# Minibinder variants against a TfoX N-terminal domain protein

The target was a bacterial TfoX N-terminal domain-containing protein.

Target sequence: MNKYKMKINTAWLERKRGGLLKELAGIGPFVDGSIALVKRRCGNKNCKCYLKDEKHESYYLMYKVAGVTKAVYIPVDMEDTVRGWNENYKKLKDTVAEISRIDKEIIRRHVKEKKLKKGRK

Starting binder: GNHITLYMKKKYASVVRRRLKKSKKVKFLRQLSETTFEVEDKDGEVWTITVQEPPANYKVNDENEEQAEFATDLAIMFIEAKHGSEVEFEFQ

Structure prediction before any mutation:
């Protein structure tokens, strides 16, 4: 490494971040939370859950608002949609975290450059 | 009877116990074992809540304390609503 001519090369980091920002803009609708599957028996003697021992299955989206747990029933016709929205939220979080990791690396490289300048003195 | 099974690693049983004891919606009665607890609903009916390791064929995402709290809160919601005497939970 040439101490006298060292420049912090962050161009490739900035390009990578630019790509992630573009990817972020392309993420569709999203929803936070955890999807829980519930299996239960309704007790209706004419229902398959009683006659055939096949439990009812339903999905709930679990989340918090100001520390309070909320549950919302996911209708059968929305199961794939909500799962997709939840996957998009995870992608959003991962993308934001990666952008932040890149910016931390940019900061770290500037600190290193400052230390090398002080070491020359 | 009134029984709810929560599938998660046993280490989260303490999280479940703590959450049940804090609830204003059920009355914590006793701890039957490290992983089994009794609560009473508002009508005086007794419910058994068991934390159990998931069966080998269950697909379980990474668990954490928040998910254990969610599972416990959902169990309490079902107790309030008197949904089924046999309820199983799993997270994706």
């Amino acid at each position: 490494m040439n101490k006298y001519k060292m420049k912090i090369n962050t161009a490739w980091l900035e390009r990578k971040r630019g790509g992630l920002l573009k990817e972020l803009a392309g993420i569709g609708p999203f929803v936070d939370g955890s999807i829980a599957l519930v299996k239960r028996r309704c007790g209706n003697k004419n229902c398959k859950c009683y006659l055939k021992d096949e439990k009812h299955e339903s999905y709930y989206l679990m989340y918090k608002v100001a520390g309070v747990t909320k549950a919302v029933y996911i209708p059968v016709d929305m199961e794939d949609t909500v799962r997709g929205w939840n996957e998009n939220y995870k992608k959003l979080k991962d993308t934001v975290a990666e952008i932040s990791r890149i910016d931390k690396e940019i900061i770290r490289r500037h600190v290193k450059e400052k230390k090398l300048k002080k070491g020359r003195k | 009877g009134n029984h709810i099974t929560l599938y998660m690693k046993k280490k989260y049983a303490s999280v479940v116990r703590r959450r049940l004891k804090k609830s204003k919606k059920v009355k914590f009665l006793r701890q039957l074992s490290e992983t089994t607890f009794e609560v009473e609903d508002k009508d005086g009916e007794v419910w058994t809540i068991t934390v159990q390791e998931p069966p080998a064929n269950y697909k379980v995402n990474d668990e954490n304390e928040e998910q254990a709290e969610f599972a416990t809160d959902l169990a309490i919601m079902f107790i309030e609503a008197k949904h089924g005497s046999e309820v199983e939970f799993e997270f994706q």

All structures and binding outcomes were predicted from modelled interfaces, not measured.

## Candidate 1

With tyrosine in place of Phe78 in the binder's second helix, predicted binding was reduced. The mutation added a hydroxyl to the ring, but neither this candidate nor the starting design could be placed reliably on the target, so no contact explained the result.

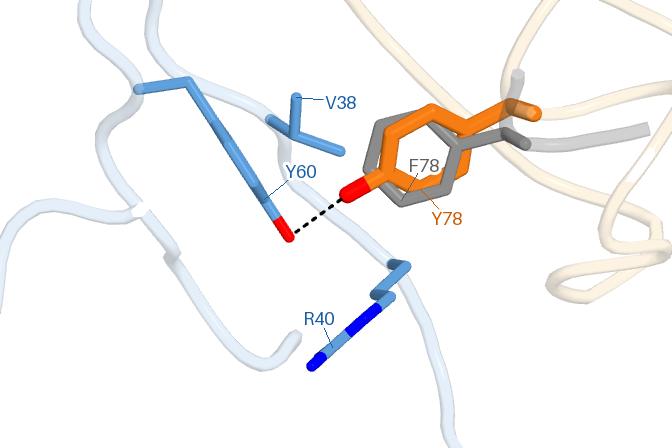
Tyrosine (orange) in place of binder Phe78 (gray), with target Val38, Arg40 and Tyr60 (blue). These views use one predicted model apiece and draw its polar contacts as dashes; the text follows the consensus of the predictions, so the two can differ.

## Candidate 2

Glutamate in place of Asp73 (helix 2) and alanine in place of Val87 (strand 5) weakened the modelled interaction relative to the start. One mutation lengthened an acidic side chain and the other trimmed a hydrophobic one. The binding mode remained uncertain, leaving the cause open.

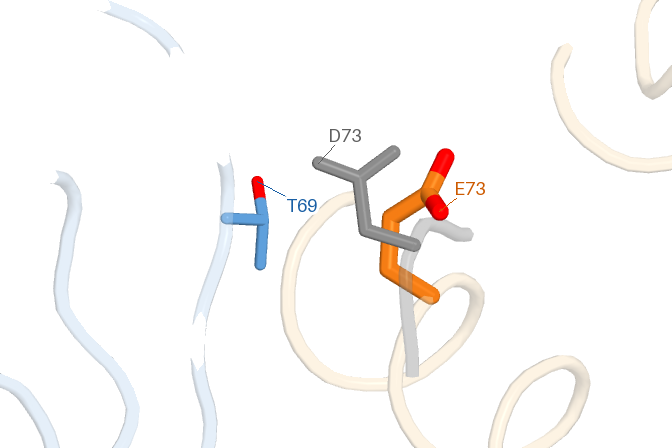
Glutamate in place of binder Asp73, with target Thr69.

## Candidate 3

Lysine in place of Leu74 (helix 2), together with phenylalanine in place of Val87, had a negative predicted effect. Without a dependable model of the complex, neither the new charge nor the added bulk could be blamed. The starting design was kept.

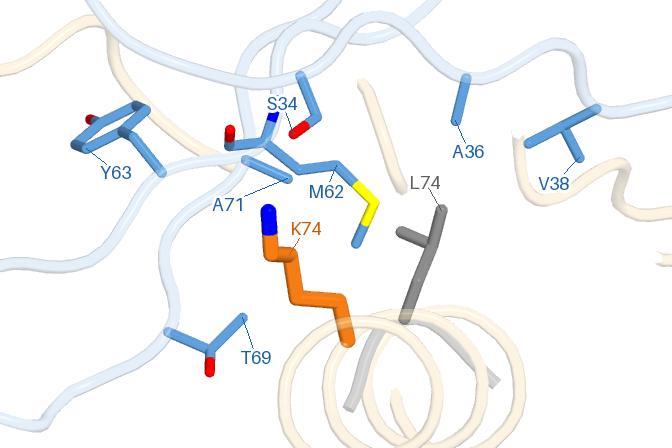
Lysine in place of binder Leu74, with nearby target residues including Val38, Met62 and Ala71.

## Candidate 4

With lysine in place of Tyr58, in a binder loop, predicted binding was improved. The binder now adopted a well-defined position on the target, although Lys58 made no consistent contact that would explain why. This became the best design so far.

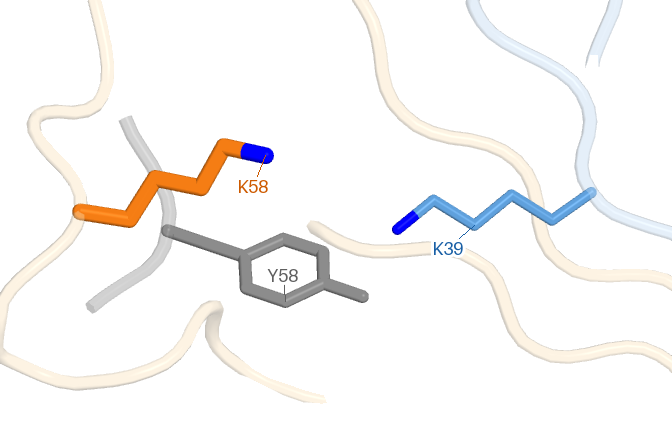
Lysine in place of binder Tyr58, with target Lys39.

## Candidate 5

A candidate carrying alanine in place of both Lys59 (loop) and Phe91 (strand 5) was predicted to bind more weakly and was dropped. Phe91 had rested against target Ser34, Ala36 and Met62, whereas alanine only grazed target Ile35. Position 59 had no stable contact in either form, making the missing ring the likelier cause.

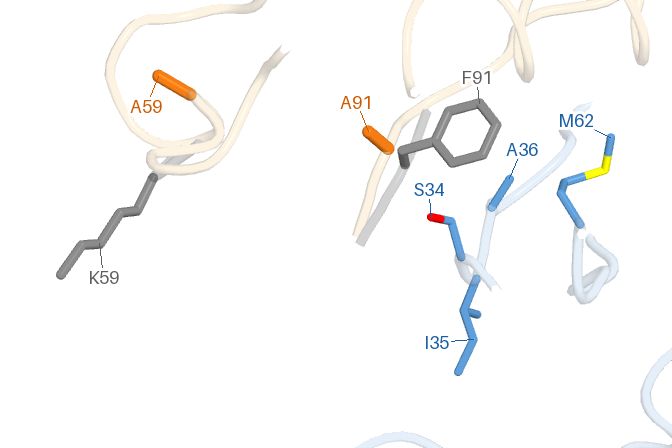
Alanine in place of binder Phe91 and Lys59, with target Ser34, Ile35, Ala36 and Met62.

## Candidate 6

Tryptophan in place of Glu66 (helix 2) and phenylalanine in place of Glu88 (strand 5) made the modelled interaction much weaker, and neither was retained. Glu66 had only brushed target Lys64, but Glu88 had formed a main-chain hydrogen bond with target Lys39 and a salt bridge with target Lys55. Losing that charge pair may have mattered, though the new complex was too uncertain to interpret.

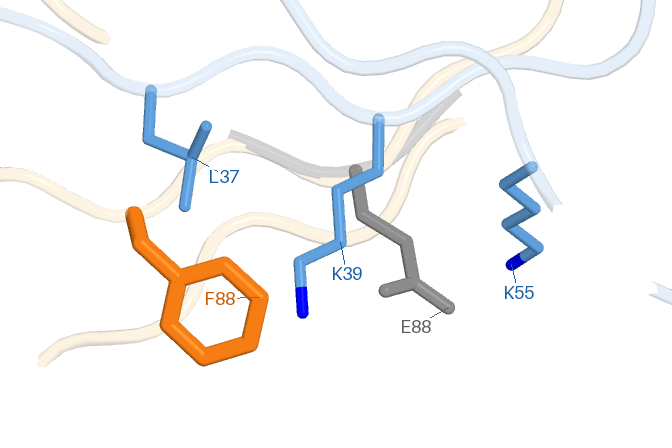
Phenylalanine in place of binder Glu88, overlaid on the earlier design's pose, with target Leu37, Lys39 and Lys55.

## Candidate 7

Aspartate in place of Glu88, as a single mutation, reduced predicted binding. Although still acidic, Asp88 kept neither the backbone bond to target Lys39 nor the salt bridge to target Lys55. Charge alone thus appeared insufficient, perhaps because aspartate is shorter and less suited to strands. Glu88 stayed.

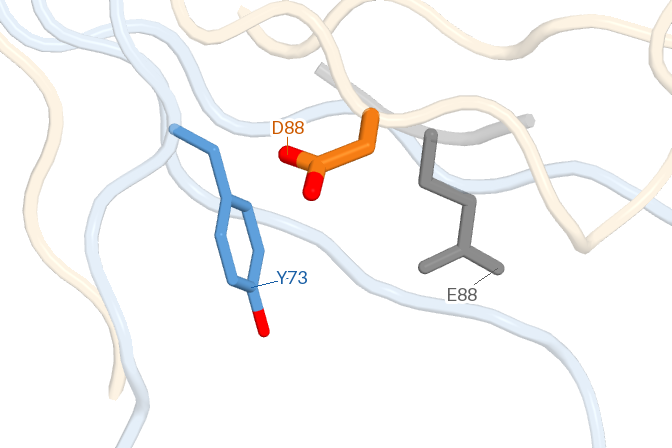
Aspartate in place of binder Glu88, with the earlier binder overlaid on the new pose and target Tyr73 drawn.

## Candidate 8

For leucine in place of Phe70 and asparagine in place of Met77, both in helix 2, the predicted effect was negative. Leu70 kept the ring's contacts with target Met62, Lys64 and Thr69 but lost Ser34 and Tyr63, while Asn77 gave up methionine's packing against target Thr69. Reduced nonpolar coverage probably outweighed a new backbone hydrogen bond between binder His83 and target Arg40. Candidate 4 remained the best design so far.

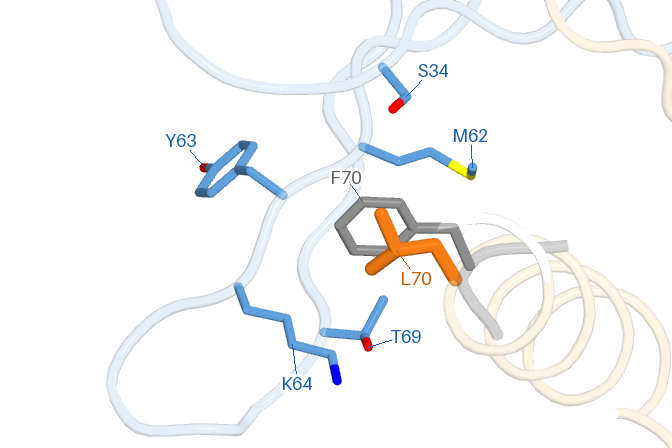
Leucine in place of binder Phe70, with target Ser34, Met62, Tyr63, Lys64 and Thr69.

## Candidate 9

With alanine in place of Leu74 and isoleucine in place of Glu90 (strand 5), the modelled interaction got stronger, and both mutations were carried forward. Ala74 still lay against target Met62. Ile90 preserved the backbone bond to target Leu37 and added packing against Leu37 and Lys39, plausibly because a branched hydrophobic side chain suits paired strands.

Elsewhere, binder Gln67 gained a hydrogen bond to target Ser34 and binder Met77 reached target Lys70 and Ala71, while binder Phe78 left target Arg40. Neither mutation could be credited alone.

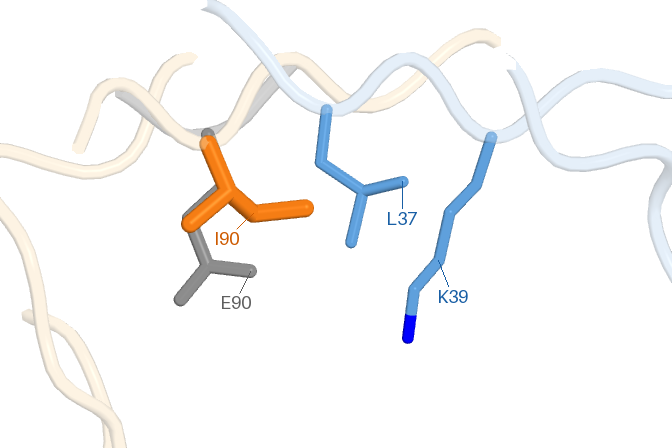
Isoleucine in place of binder Glu90, with target Leu37 and Lys39.

## Candidate 10

Serine in place of His83 and lysine in place of Glu86, both in the loop before strand 5, greatly reduced predicted binding and were discarded. Position 83 only skimmed target Arg40 either way. Glu86 had packed and formed a salt bridge with target Arg41, besides a backbone hydrogen bond to target Lys55; Lys86 made only a main-chain bond to Arg41. Binder Glu88 and Ile90 also lost packing against target Lys39. Charge reversal beside this basic patch was the likely cause.

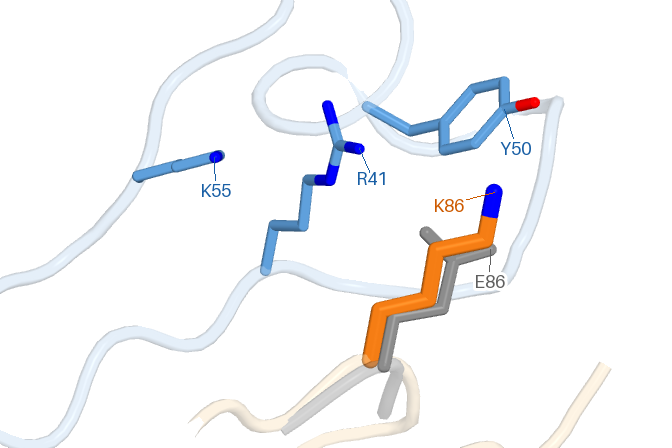
Lysine in place of binder Glu86, with target Arg41, Tyr50 and Lys55.

## Candidate 11

Glutamine in place of Asp73 and isoleucine in place of Phe89 (strand 5) left predicted binding essentially unchanged. Gln73 stayed against target Thr69 without aspartate's hydrogen bond, and Ile89 traded packing against target Val38 for glancing contacts with Ala36 through Val38. Binder Gln67 lost its bond to target Ser34. Possibly in compensation, binder Arg19 and Lys58 no longer sat near the like charges of target Lys64 and Lys39. Candidate 9 was retained.

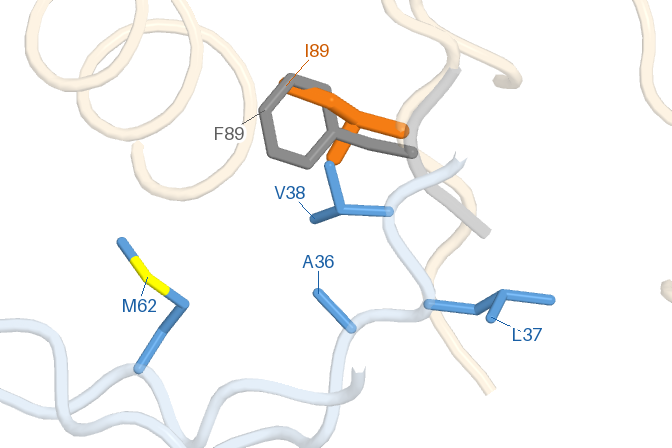
Isoleucine in place of binder Phe89, with target Ala36, Leu37, Val38 and Met62.

## Candidate 12

Given asparagine in place of Arg19 (helix 1) and leucine in place of Phe91, the binder was predicted to bind more weakly. The like-charge pairings with target Lys64 and Lys39 disappeared, but Leu91 packed only against target Ala36, losing Ser34 and Met62. As in candidate 5, diminished packing at position 91 seemed costly. Neither mutation was kept.

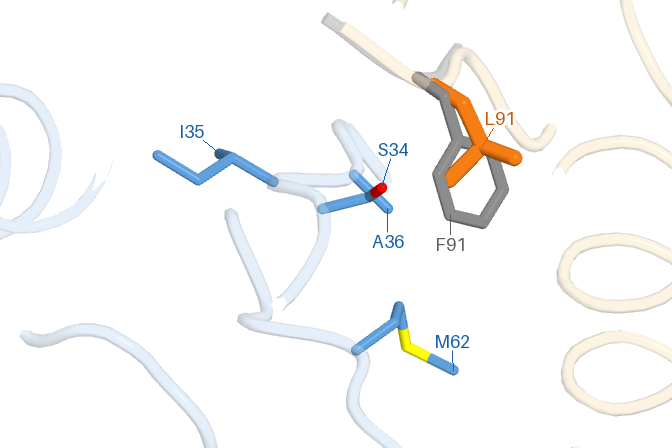
Leucine in place of binder Phe91, with target Ser34, Ile35, Ala36 and Met62.

## Candidate 13

Glycine in place of Asp73 and valine in place of Phe89 had a strongly negative predicted effect and were set aside. Gly73 lost the hydrogen bond and most contact with target Thr69, and Val89 left target Val38, merely brushing Ala36 and Leu37. Binder Phe78 shifted from target Tyr60 to Met62, and binder Val87 lost target Arg40. Since candidate 11 had tolerated larger replacements, the lost bulk or glycine's tendency to loosen helices may have been responsible.

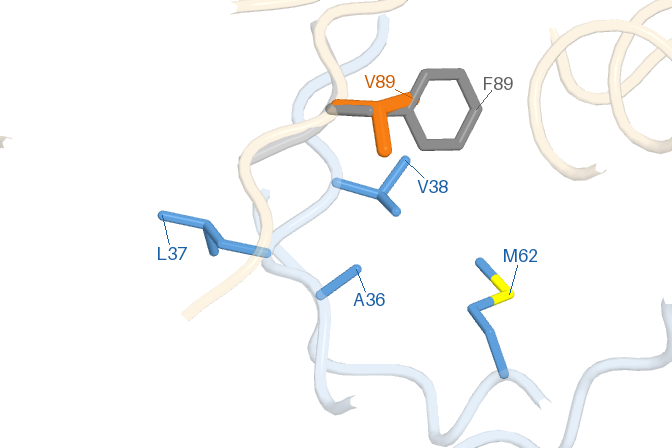
Valine in place of binder Phe89, with target Ala36, Leu37, Val38 and Met62.

## Candidate 14

With glycine in place of Phe70 and tyrosine in place of Glu88, the modelled interaction became far weaker than that of candidate 9, which stayed the best design so far. No reliable binding mode remained. The mutations removed both the ring covering target Met62, Tyr63, Lys64 and Thr69 and the acid paired with target Lys55; either loss could have contributed.

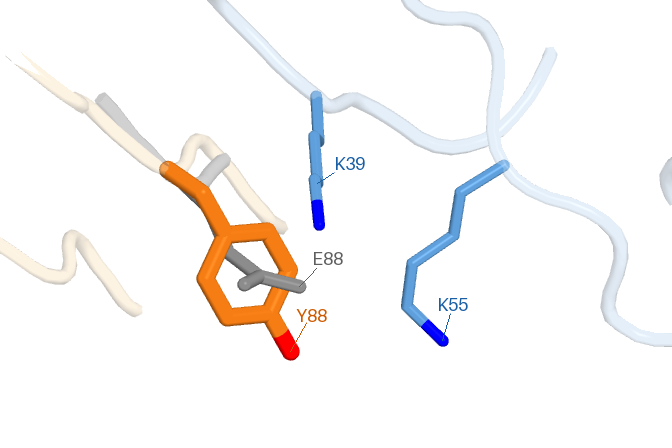
Tyrosine in place of binder Glu88, with target Lys39 and Lys55.

## Candidate 15

Isoleucine in place of Phe89 and methionine in place of Phe91 improved predicted binding, giving a new best design so far. Ile89 lightly touched target Leu37 and Val38, while Met91 held target Ser34 and Ala36 but not Met62. Binder Phe78 replaced Val87 against target Arg40. These contacts did not clearly explain the gain, although flexible methionine kept the Ser34 contact that alanine and leucine had lost.

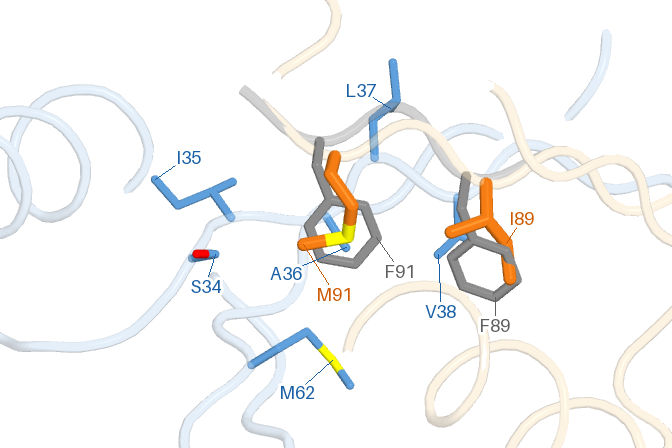
Methionine in place of binder Phe91 and isoleucine in place of Phe89, with target Ser34 through Val38 and Met62.

## Candidate 16

Leucine in place of Ala74 and glycine in place of Ile90 had a roughly neutral predicted effect and were not adopted. Gly90 kept the backbone bond to target Leu37 but lost packing against Leu37 and Lys39. Leu74 added target Val38 and Tyr60 to its Met62 contact, and binder Met91 and Gln92 gained packing against target Met62 and Ile35, respectively. Gains and losses may have cancelled.

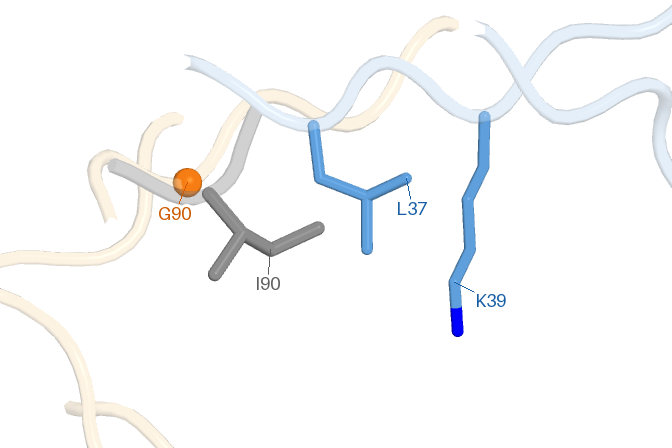
Glycine in place of binder Ile90, with target Leu37 and Lys39.

## Final design and predicted preferences

Candidate 15 was the best overall and was predicted to bind far more tightly than the start. It carried Lys58, Ala74, Ile89, Ile90 and Met91.

Final binder: GNHITLYMKKKYASVVRRRLKKSKKVKFLRQLSETTFEVEDKDGEVWTITVQEPPANKKVNDENEEQAEFATDAAIMFIEAKHGSEVEIIMQ

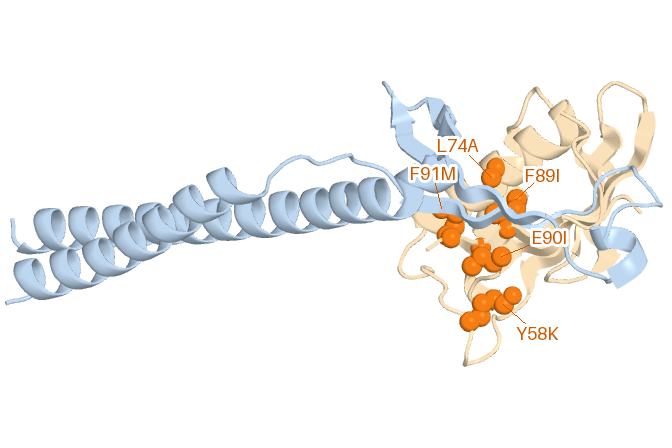
The final complex, with the target pale blue, the binder pale orange and side chains that differ from the start as orange spheres.

The predictions favored a binder strand paired with the target's, with main-chain bonds from binder Ser85, Glu88, Ile90 and Gln92 to target Arg41, Lys39, Leu37 and Ile35, respectively. Along this segment they favored glutamates at 86 and 88, facing target Arg41 and Lys55, and methionine or phenylalanine at 91, reaching target Ser34 and Ala36. Isoleucine suited position 90, and position 89 accepted isoleucine or phenylalanine.

On binder helix 2, the preferred design had aromatic Phe70 over target Met62 through Lys64, Phe78 against target Val38, Arg40 and Tyr60, polar Asp73 at target Thr69, and nonpolar residues at 74 and 77. Loop position 58 favored lysine over tyrosine for reasons the contacts did not reveal.

The predictions argued against aspartate at binder position 88 and tyrosine at 78. Less certainly, because the mutations came in pairs, they also disfavored aromatics at 88, lysine at 74 or 86, alanine or leucine at 91, valine at 89, glycine at 73, asparagine at 77, and removal of the ring at 70.